# Sequential Editing of a Nanobody Against an Rrf2 Family Transcriptional Regulator

The target was an Rrf2 family transcriptional regulator from Pseudomonadota, with this sequence: MRLTSFTDYGLRALMRMASVPERAFSTAEIADEFGISRNHLNKVVQRLARHGFVATRRGAGGGAILALPASEIGLGDLVRLLEQDQALVECFSPDGACCVTPVCRLKGKLYAAEAAFLAELDRSTLADVALPAPAPAVA

The starting nanobody, numbered sequentially like the target, was: QVQLVESGGGLVQPRGSLRLSCAASGFTGPPYYMSWYRQAPGKEREMVSTIVIYTDTINYSDSVKGRFTISRDNAKNTVYLHMNSLKPEDTAVYYCNALGRGQNPWGQGTQVTVSS

Co-folded model of the target and the binder:
């Protein structure tokens, strides 16, 4: 299974926020750290805020901060959220009952593999993969 | 096991009102959020409203803003969708969804029909 860049960027941003949970991080500084588009990261942060993983502030001194403890955030649930709009197209059959064709069997196996992938991630939290705290800013 | 049960659907006249309920059971702790989706015949399932449990942040799709209100009852693990000023375009099966604690359940849906 291959994660989208949207999910990759979301996980990286959350791992940085988890490094100092009480600190707000600007999207500019996170985008600069990981070399990603600020526009792309803003969309990721908006998704995370809409679903309650981060809180955002407007204006000068604004940024994103974790909205709940990193130990409460399951990695599998983050991937479920961030990949949700990357729809896995379910098998569509006119009769709706065909699960004995080779195509239906393959999709069944892939669905089970995806479930196993997510179940393994469910064993870990964001706290388990938090980045080290960044170096103090030079005054 | 984890279950979501929708109720409150039915037939209603245009500009009428309806209240849907979604009762959650079997979670080992609160989910991160609960959502309402709908699917009209021949269309893809679309998000209607989401409530974030940890922060009470609420989001609506543009098509229902100002007409629908989501709320919850903490004591009953229940989320409500108050639908006002209903239009024929709101006719769909309405589904409840939640995410959290390694679970992403869907309800079986409740039919809402707005007849002209």
């Amino acid at each position: 299974m291959r994660l989208t860049s949207f999910t990759d960027y979301g996980l990286r941003a959350l791992m940085r926020m988890a490094s100092v949970p009480e600190r707000a991080f600007s999207t500019a500084e996170i985008a600069d750290e990981f070399g990603i588009s600020r526009n792309h990261l803003n969309k990721v942060v908006q998704r995370l805020a809409r679903h309650g993983f981060v809180a955002t502030r407007r204006g000068a001194g604004g940024g994103a901060i974790l909205a709940l403890p990193a130990s409460e955030i399951g990695l599998g649930d983050l991937v479920r959220l961030l990949e949700q709009d990357q729809a896995l197209v379910e098998c569509f059959s006119p009769d709706g009952a065909c699960c004995v064709t080779p195509v239906c069997r393959l999709k069944g196996k892939l669905y089970a593999a995806e479930a196993a992938f997510l179940a393994e991630l469910d064993r870990s939290t964001l706290a388990d993969v938090a980045l080290p705290a960044p170096a103090p800013a030079v005054a | 096991q984890v279950q979501l049960v929708e109720s409150g659907g039915g037939l209603v006249q245009p500009r009428g009102s309806l209240r849907l309920s979604c009762a959650a059971s079997g979670f080992t702790g609160p989910p991160y959020y609960m959502s309402w989706y709908r699917q009209a015949p021949g269309k893809e399932r679309e998000m209607v409203s989401t409530i974030v449990i940890y922060t009470d942040t609420i989001n609506y799709s543009d098509s229902v803003k100002g007409r629908f209100t989501i709320s919850r009852d903490n004591a009953k693990n229940t989320v409500y969708l108050h639908m006002n000023s209903l239009k024929p375009e709101d006719t769909a099966v309405y589904y409840c969804n939640a995410l959290g604690r390694g679970q992403n359940p869907w309800g079986q849906g409740t039919q809402v029909t707005v007849s002209s």

All structures and binding outcomes described here were computed by a structure prediction model; none was measured.

## 1. Tyr32→Gly, Tyr54→Gly and Gly102→Asp

This variant combined Tyr32→Gly in CDR1, Tyr54→Gly in CDR2 and Gly102→Asp in CDR3. Together the edits were predicted to be damaging, and the starting design remained the incumbent. In it, binder Tyr32 packed against target Phe53, Leu68 and Asp77, and its side chain hydrogen-bonded to Asp77 and to the backbone of Glu72 and Gly74. Tyr54 packed on target Leu68 and hydrogen-bonded to Glu72, while the backbone of Gly102 hydrogen-bonded to Asp77. The variant had no reliably modelled interface to compare. Removing two aromatic side chains probably cost contact area, but the share of each edit is unknown.

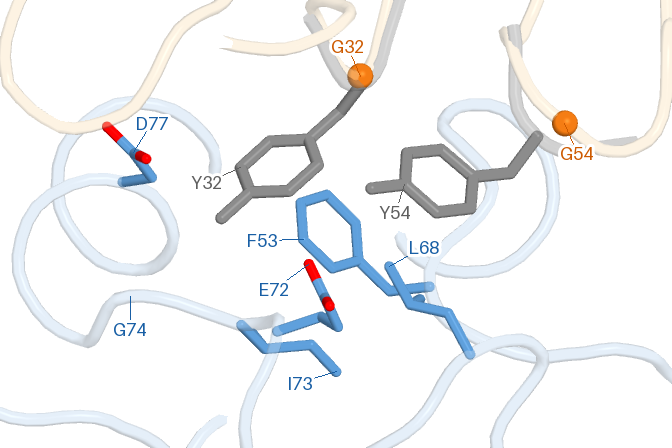
Close-up of Tyr32→Gly and Tyr54→Gly, laid onto the earlier design's pose, with the old side chains gray, the new residues orange and target Phe53, Leu68, Glu72, Ile73, Gly74 and Asp77 blue. The close-ups each come from a single predicted structure, whose polar contacts are dashed; the description keeps to bonds found in a majority of the models.

## 2. Asn97→Trp

The single edit Asn97→Trp, in CDR3, was predicted to be damaging, so the incumbent was unchanged. Asn97 had made only marginal contact with target Gln84, and the tryptophan could not be placed with confidence. One plausible reason is size: tryptophan is much bulkier than asparagine and may not have fitted at this edge of the interface.

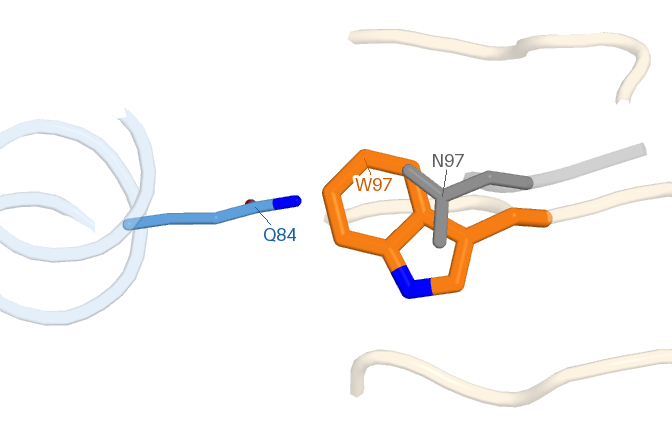
Close-up of Asn97→Trp, with target Gln84.

## 3. Gly102→Leu

Gly102→Leu, in CDR3, lowered the predicted affinity and was not carried forward. The glycine had met target Asp77 through a backbone hydrogen bond, a contact that does not depend on a side chain. No trustworthy arrangement was predicted for the leucine. Its nonpolar side chain was perhaps poorly suited to a place beside an acidic residue.

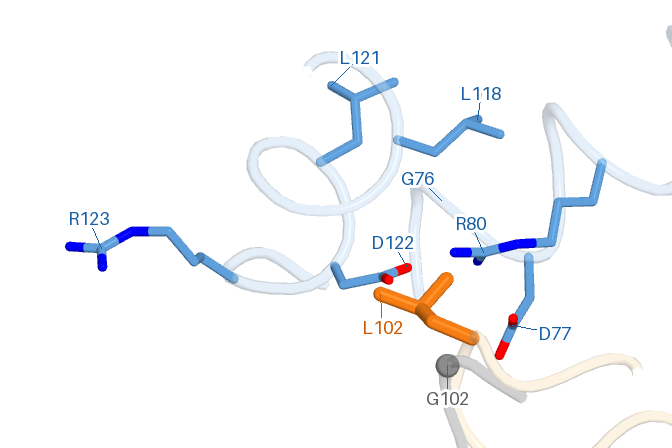
Close-up of Gly102→Leu, laid onto the earlier design's pose, with target Gly76, Asp77, Arg80, Leu118, Leu121, Asp122 and Arg123.

## 4. Tyr33→Ser

Replacing Tyr33 with serine in CDR1 was predicted to be advantageous, and the variant became the incumbent. Tyr33 had packed on target His51 and Leu81; Ser33 only grazed His51. Contacts appeared elsewhere, however: binder Met47 packed on target Arg50, Leu99 on Phe53 and Asn104 on Arg80. Binder Tyr54 lost its hydrogen bond to Glu72. The new contacts may have outweighed those given up, although the contacts alone do not show why the smaller side chain brought them about.

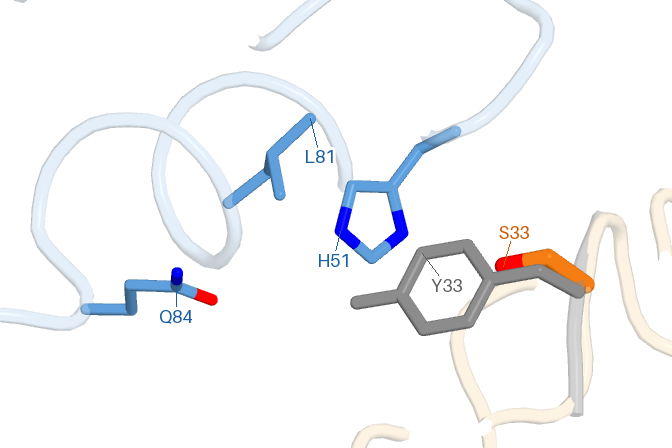
Close-up of Tyr33→Ser, with target His51, Leu81 and Gln84.

## 5. Gly100→Ala

With Ser33 in place, Gly100→Ala in CDR3 produced a large increase in predicted affinity and was carried forward. The edit added a single methyl group, and residue 100 made only slight contact with target Asp77 before and after. Next to it, the Arg101 side chain gained a hydrogen bond to the backbone of target Glu72, while the Arg101 backbone lost its hydrogen bond to Asp77. This exchange does not account for so large a gain, and the cause remains open.

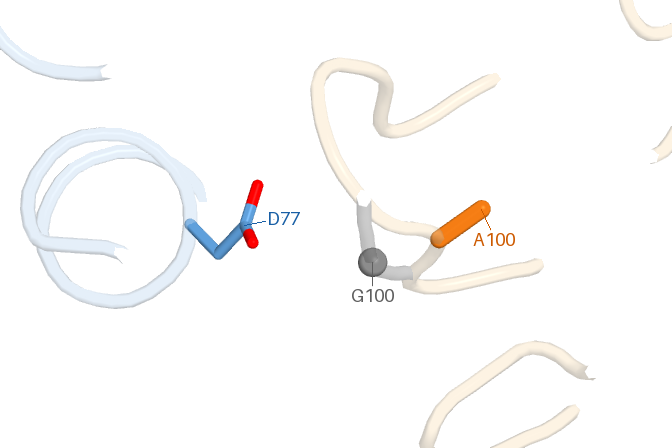
Close-up of Gly100→Ala, with target Asp77.

## 6. Gly102→Tyr

Gly102→Tyr, in CDR3, was predicted to be tolerated: affinity hardly moved, and the incumbent kept its glycine. The backbone hydrogen bonds from residue 102 to target Asp77 and Arg80 survived the edit, and the tyrosine side chain also packed on Asp122. Against that, binder Arg101 lost its hydrogen bond to the backbone of Glu72. The gain and the loss may have roughly cancelled.

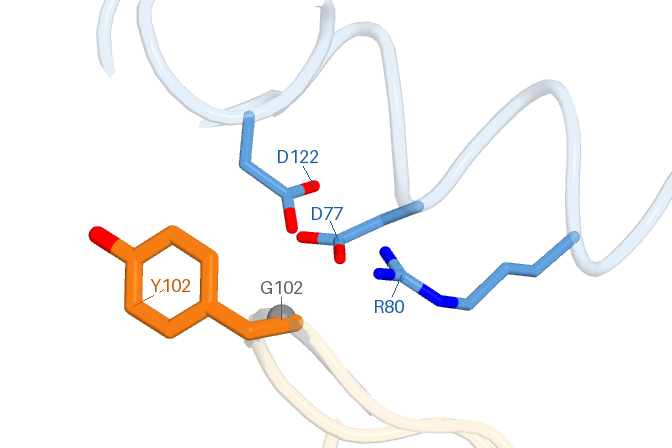
Close-up of Gly102→Tyr, with target Asp77, Arg80 and Asp122.

## 7. Ser33→Pro

Ser33→Pro, in CDR1, was predicted to be severely damaging and was discarded. In the incumbent, Ser33 both packed on and hydrogen-bonded to target His51. With proline, the model offered no dependable interface, so no contact-by-contact comparison was possible. Proline's ring restricts the backbone, which may have disturbed the loop.

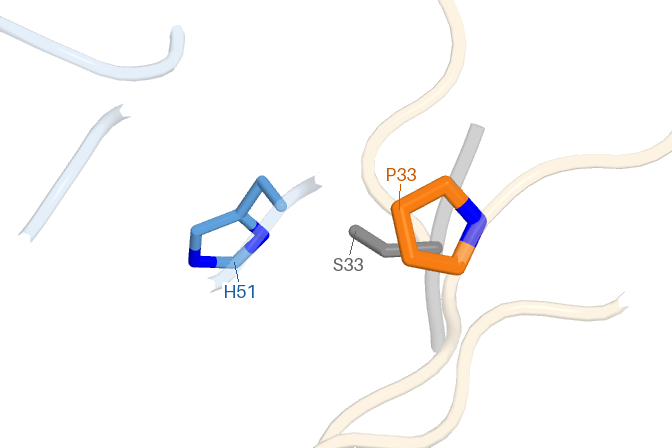
Close-up of Ser33→Pro, laid onto the earlier design's pose, with target His51.

## 8. Tyr32→Val, Arg101→Tyr and Asn104→Gly

Here Tyr32→Val in CDR1 was joined by Arg101→Tyr and Asn104→Gly in CDR3. The combination caused a large predicted loss of affinity, leaving the incumbent in place. Three contacting side chains had been replaced at once: Tyr32, with its packing and hydrogen bonds around target Phe53, Leu68, Glu72, Gly74 and Asp77; Arg101, hydrogen-bonded to the backbone of Glu72; and Asn104, packed on Arg80. None of the replacements was confidently positioned. Valine has neither the ring nor the hydroxyl of tyrosine, which may have contributed, but the edits were not separated.

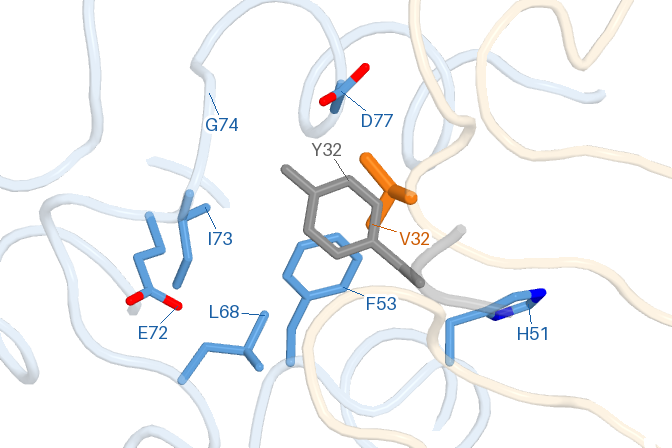
Close-up of Tyr32→Val, with target His51, Phe53, Leu68, Glu72, Ile73, Gly74 and Asp77.

## 9. Asn97→His

Asn97→His, in CDR3, was predicted to be damaging, and asparagine was retained. In the incumbent Asn97 had no lasting contact with the target, whereas the histidine lightly touched target Gln84. The contacts therefore do not explain the decline. Like tryptophan at this position, histidine is larger than asparagine and aromatic.

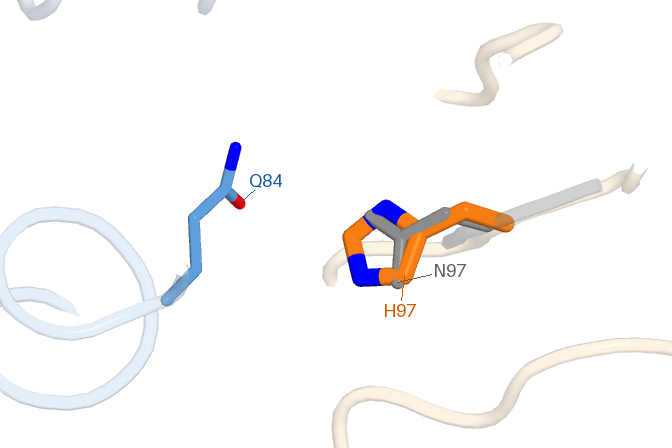
Close-up of Asn97→His, with target Gln84.

## 10. Ser33→Tyr, Thr57→Glu and Asn104→Tyr

This variant returned tyrosine to position 33 in CDR1 and added Thr57→Glu in CDR2 and Asn104→Tyr in CDR3. The set was predicted to be tolerated, with no clear change in affinity, and the incumbent stood. Tyr33 packed on target His51 and Phe53, replacing serine's packing and hydrogen bond at His51. Tyr104 kept the packing on Arg80 and added packing and a hydrogen bond at Gln84. Residue 57 had no steady target contact in either form. Elsewhere, binder Tyr37 hydrogen-bonded to His51, Thr50 packed on His51, and Leu99 exchanged Leu81 for Asp77. More contacts did not bring a better prediction, and opposing effects among the edits cannot be excluded.

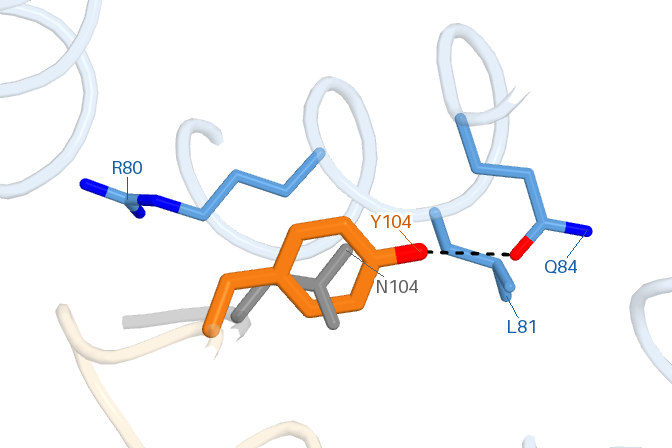
Close-up of Asn104→Tyr, with target Arg80, Leu81 and Gln84.

## 11. Tyr32→Lys, Ser33→Tyr and Tyr54→Pro

Tyr32→Lys and Ser33→Tyr in CDR1 were combined with Tyr54→Pro in CDR2. Predicted affinity fell sharply, and none of the edits was kept. The incumbent's Tyr32 bridged target Phe53, Leu68, Glu72, Gly74 and Asp77, and its Tyr54 packed on Leu68; the variant's interface could not be modelled with confidence. Since Ser33→Tyr had been tolerated in other company, suspicion falls on the other two edits, both of which removed an aromatic ring. Neither was tested alone.

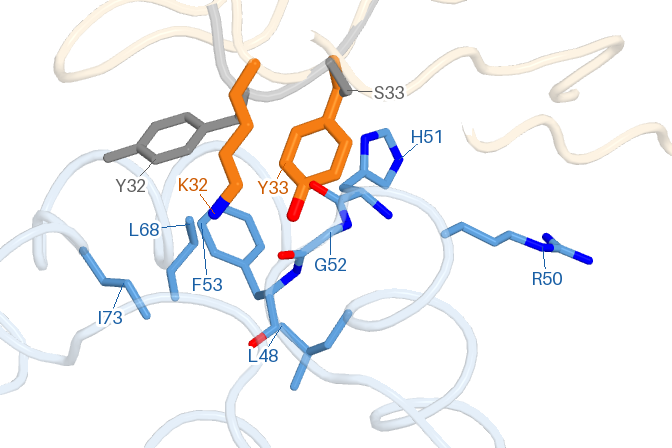
Close-up of Tyr32→Lys and Ser33→Tyr, laid onto the earlier design's pose, with target Leu48, Arg50, His51, Gly52, Phe53, Leu68 and Ile73.

## 12. Val52→Tyr, Tyr54→Trp and Gln103→Arg

Val52→Tyr and Tyr54→Trp, both in CDR2, accompanied Gln103→Arg in CDR3. The variant was predicted to be strongly damaging, and the incumbent was retained. Locally, contacts increased: Tyr52 kept the packing on target His51 and Gly52 and added packing on Arg50 and a hydrogen bond to its backbone, while Trp54 reached Pro69 and Glu72 as well as Leu68. Arg103 still only brushed Asp77. Yet Ser33 stopped packing on His51, Tyr37 lost its hydrogen bond to Gln84, and Met47 left Arg50. The larger CDR2 side chains may have displaced these neighbors, though the edits were not isolated.

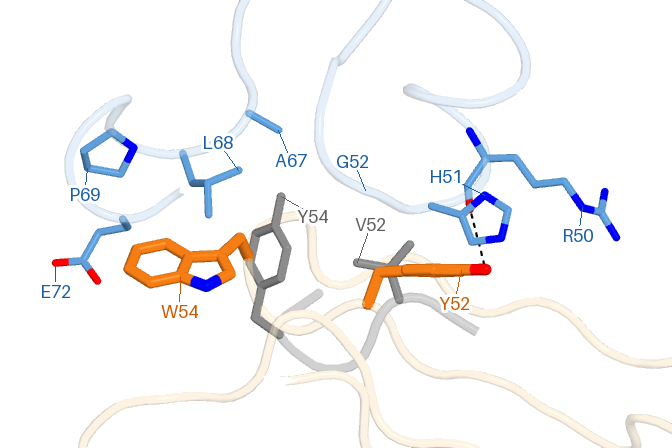
Close-up of Val52→Tyr and Tyr54→Trp, with target Arg50, His51, Gly52, Ala67, Leu68, Pro69 and Glu72.

## 13. Ser33→Phe, Met34→Val and Gly102→Ser

Ser33→Phe and Met34→Val in CDR1 were made together with Gly102→Ser in CDR3. The combination was predicted to be advantageous and became the incumbent. Phe33 packed on target His51, Phe53 and Leu81, where serine had reached only His51. Ser102 retained the backbone hydrogen bond to Asp77, lost the one to Arg80, and both packed on and hydrogen-bonded to Asp122. Residue 34 had no steady target contact before or after. Binder Leu99 moved from Leu81 to Asp77 and Arg80; Arg101 packed on Gly74 but lost its hydrogen bond to the backbone of Glu72. The aromatic residue at 33 and the small polar one at 102 may both have helped, but their contributions were not separated.

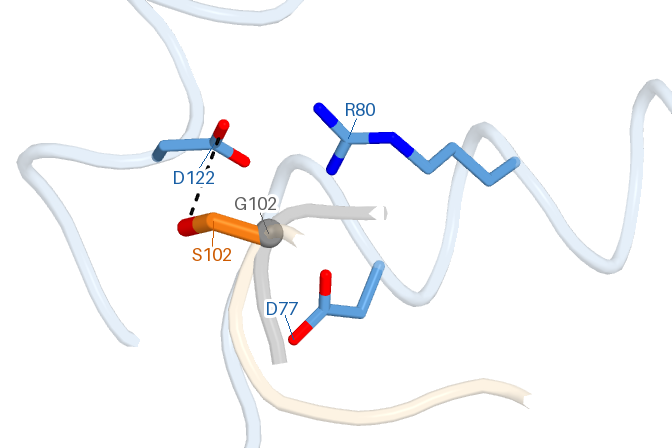
Close-up of Gly102→Ser, with target Asp77, Arg80 and Asp122.

## 14. Ile58→Lys

Ile58→Lys, in CDR2, was predicted to be tolerated, with affinity essentially unchanged and the incumbent retained. Neither side chain made steady contact with the target. That probably explains why even a change from a nonpolar to a positively charged residue mattered so little.

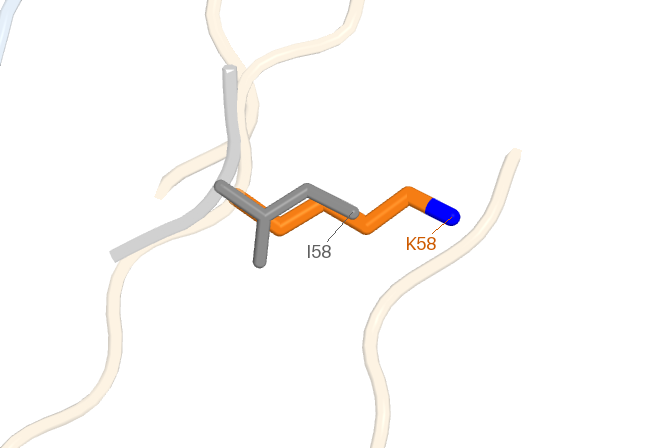
Close-up of Ile58→Lys, where no target residue is close enough to be drawn.

## 15. Phe33→Leu

Phe33→Leu, in CDR1, caused a large drop in predicted affinity, so phenylalanine stayed. It had packed on target His51, Phe53 and Leu81, and no confident placement was found for leucine. Both residues are nonpolar, so the missing aromatic ring is a likely factor. The ring was not an absolute requirement, however, since serine had served at this position in an earlier incumbent.

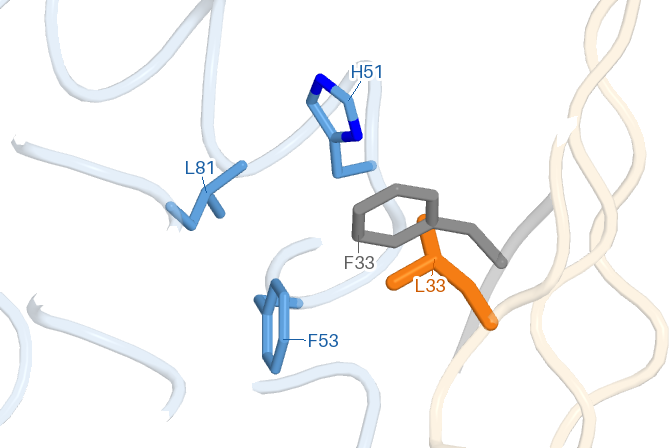
Close-up of Phe33→Leu, with target His51, Phe53 and Leu81.

## 16. Thr55→Asn

Thr55→Asn, in CDR2, made no appreciable difference to predicted affinity and was not carried forward. Residue 55 lacked steady target contact in both forms. Neighboring Tyr54 gained packing on target Gly52 and a hydrogen bond to its backbone, but these additions did not translate into a predicted benefit.

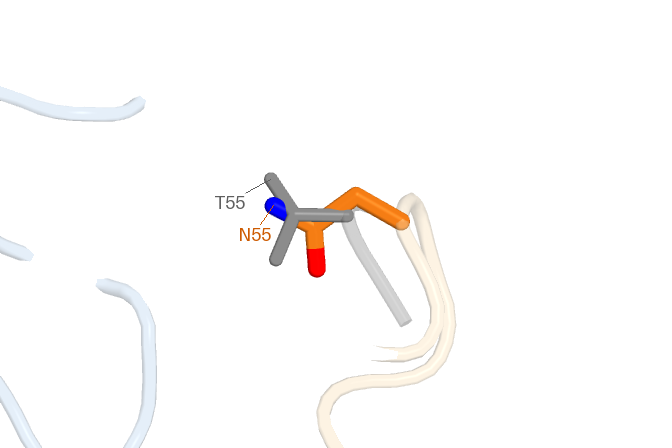
Close-up of Thr55→Asn, where no target residue is close enough to be drawn.

## The final design

The best design overall was the variant carrying Phe33, Val34, Ala100 and Ser102, predicted to bind far better than the starting nanobody: QVQLVESGGGLVQPRGSLRLSCAASGFTGPPYFVSWYRQAPGKEREMVSTIVIYTDTINYSDSVKGRFTISRDNAKNTVYLHMNSLKPEDTAVYYCNALARSQNPWGQGTQVTVSS

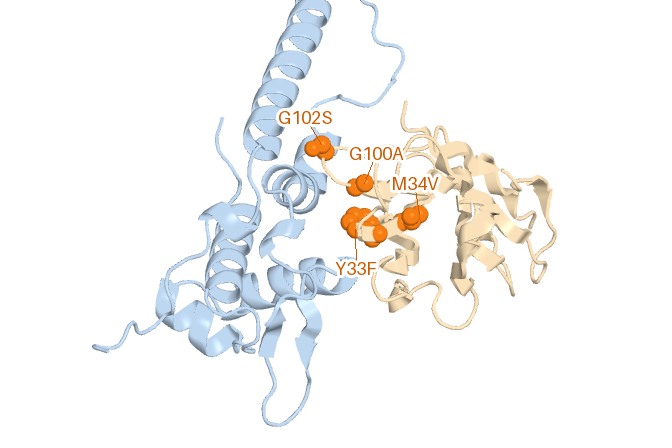
The whole final complex, with the target pale blue, the binder pale orange and the side chains that differ from the start shown as orange spheres.

## What this target wants from a binder

The predictions favor a CDR1 that presents aromatic side chains. Tyr32 lay at the center of the interface, joining target Phe53 and Leu68 to the polar groups of Glu72, Gly74 and Asp77. Every variant that replaced it fared worse, though always alongside other edits. At position 33, phenylalanine suited the pocket of His51, Phe53 and Leu81 in the final design; tyrosine and serine were workable in other backgrounds, whereas proline and leucine were strongly disfavored.

In CDR2, the predictions favor keeping Val52 against His51 and Gly52, and Tyr54 on Leu68. Glycine, proline and tryptophan at 54 appeared only in losing combinations, so the case for tyrosine is suggestive. Positions 55 and 58 faced no steady contact and accepted their single edits.

In CDR3, Ala100 brought a large gain that its contacts do not explain. Position 102, close to target Asp77 and Asp122, appears to favor a small polar residue such as serine; tyrosine was tolerated and leucine was not. Arg101 supplied a positive charge opposite the acidic Glu72 and Asp77, and its only replacement came in a losing combination. Asn97 is best left alone, as both larger aromatic residues tried there were damaging.

Above all, the predictions advise against trading away the aromatic residues of CDR1, or enlarging side chains merely to collect contacts: several variants gained contacts without any predicted gain in affinity.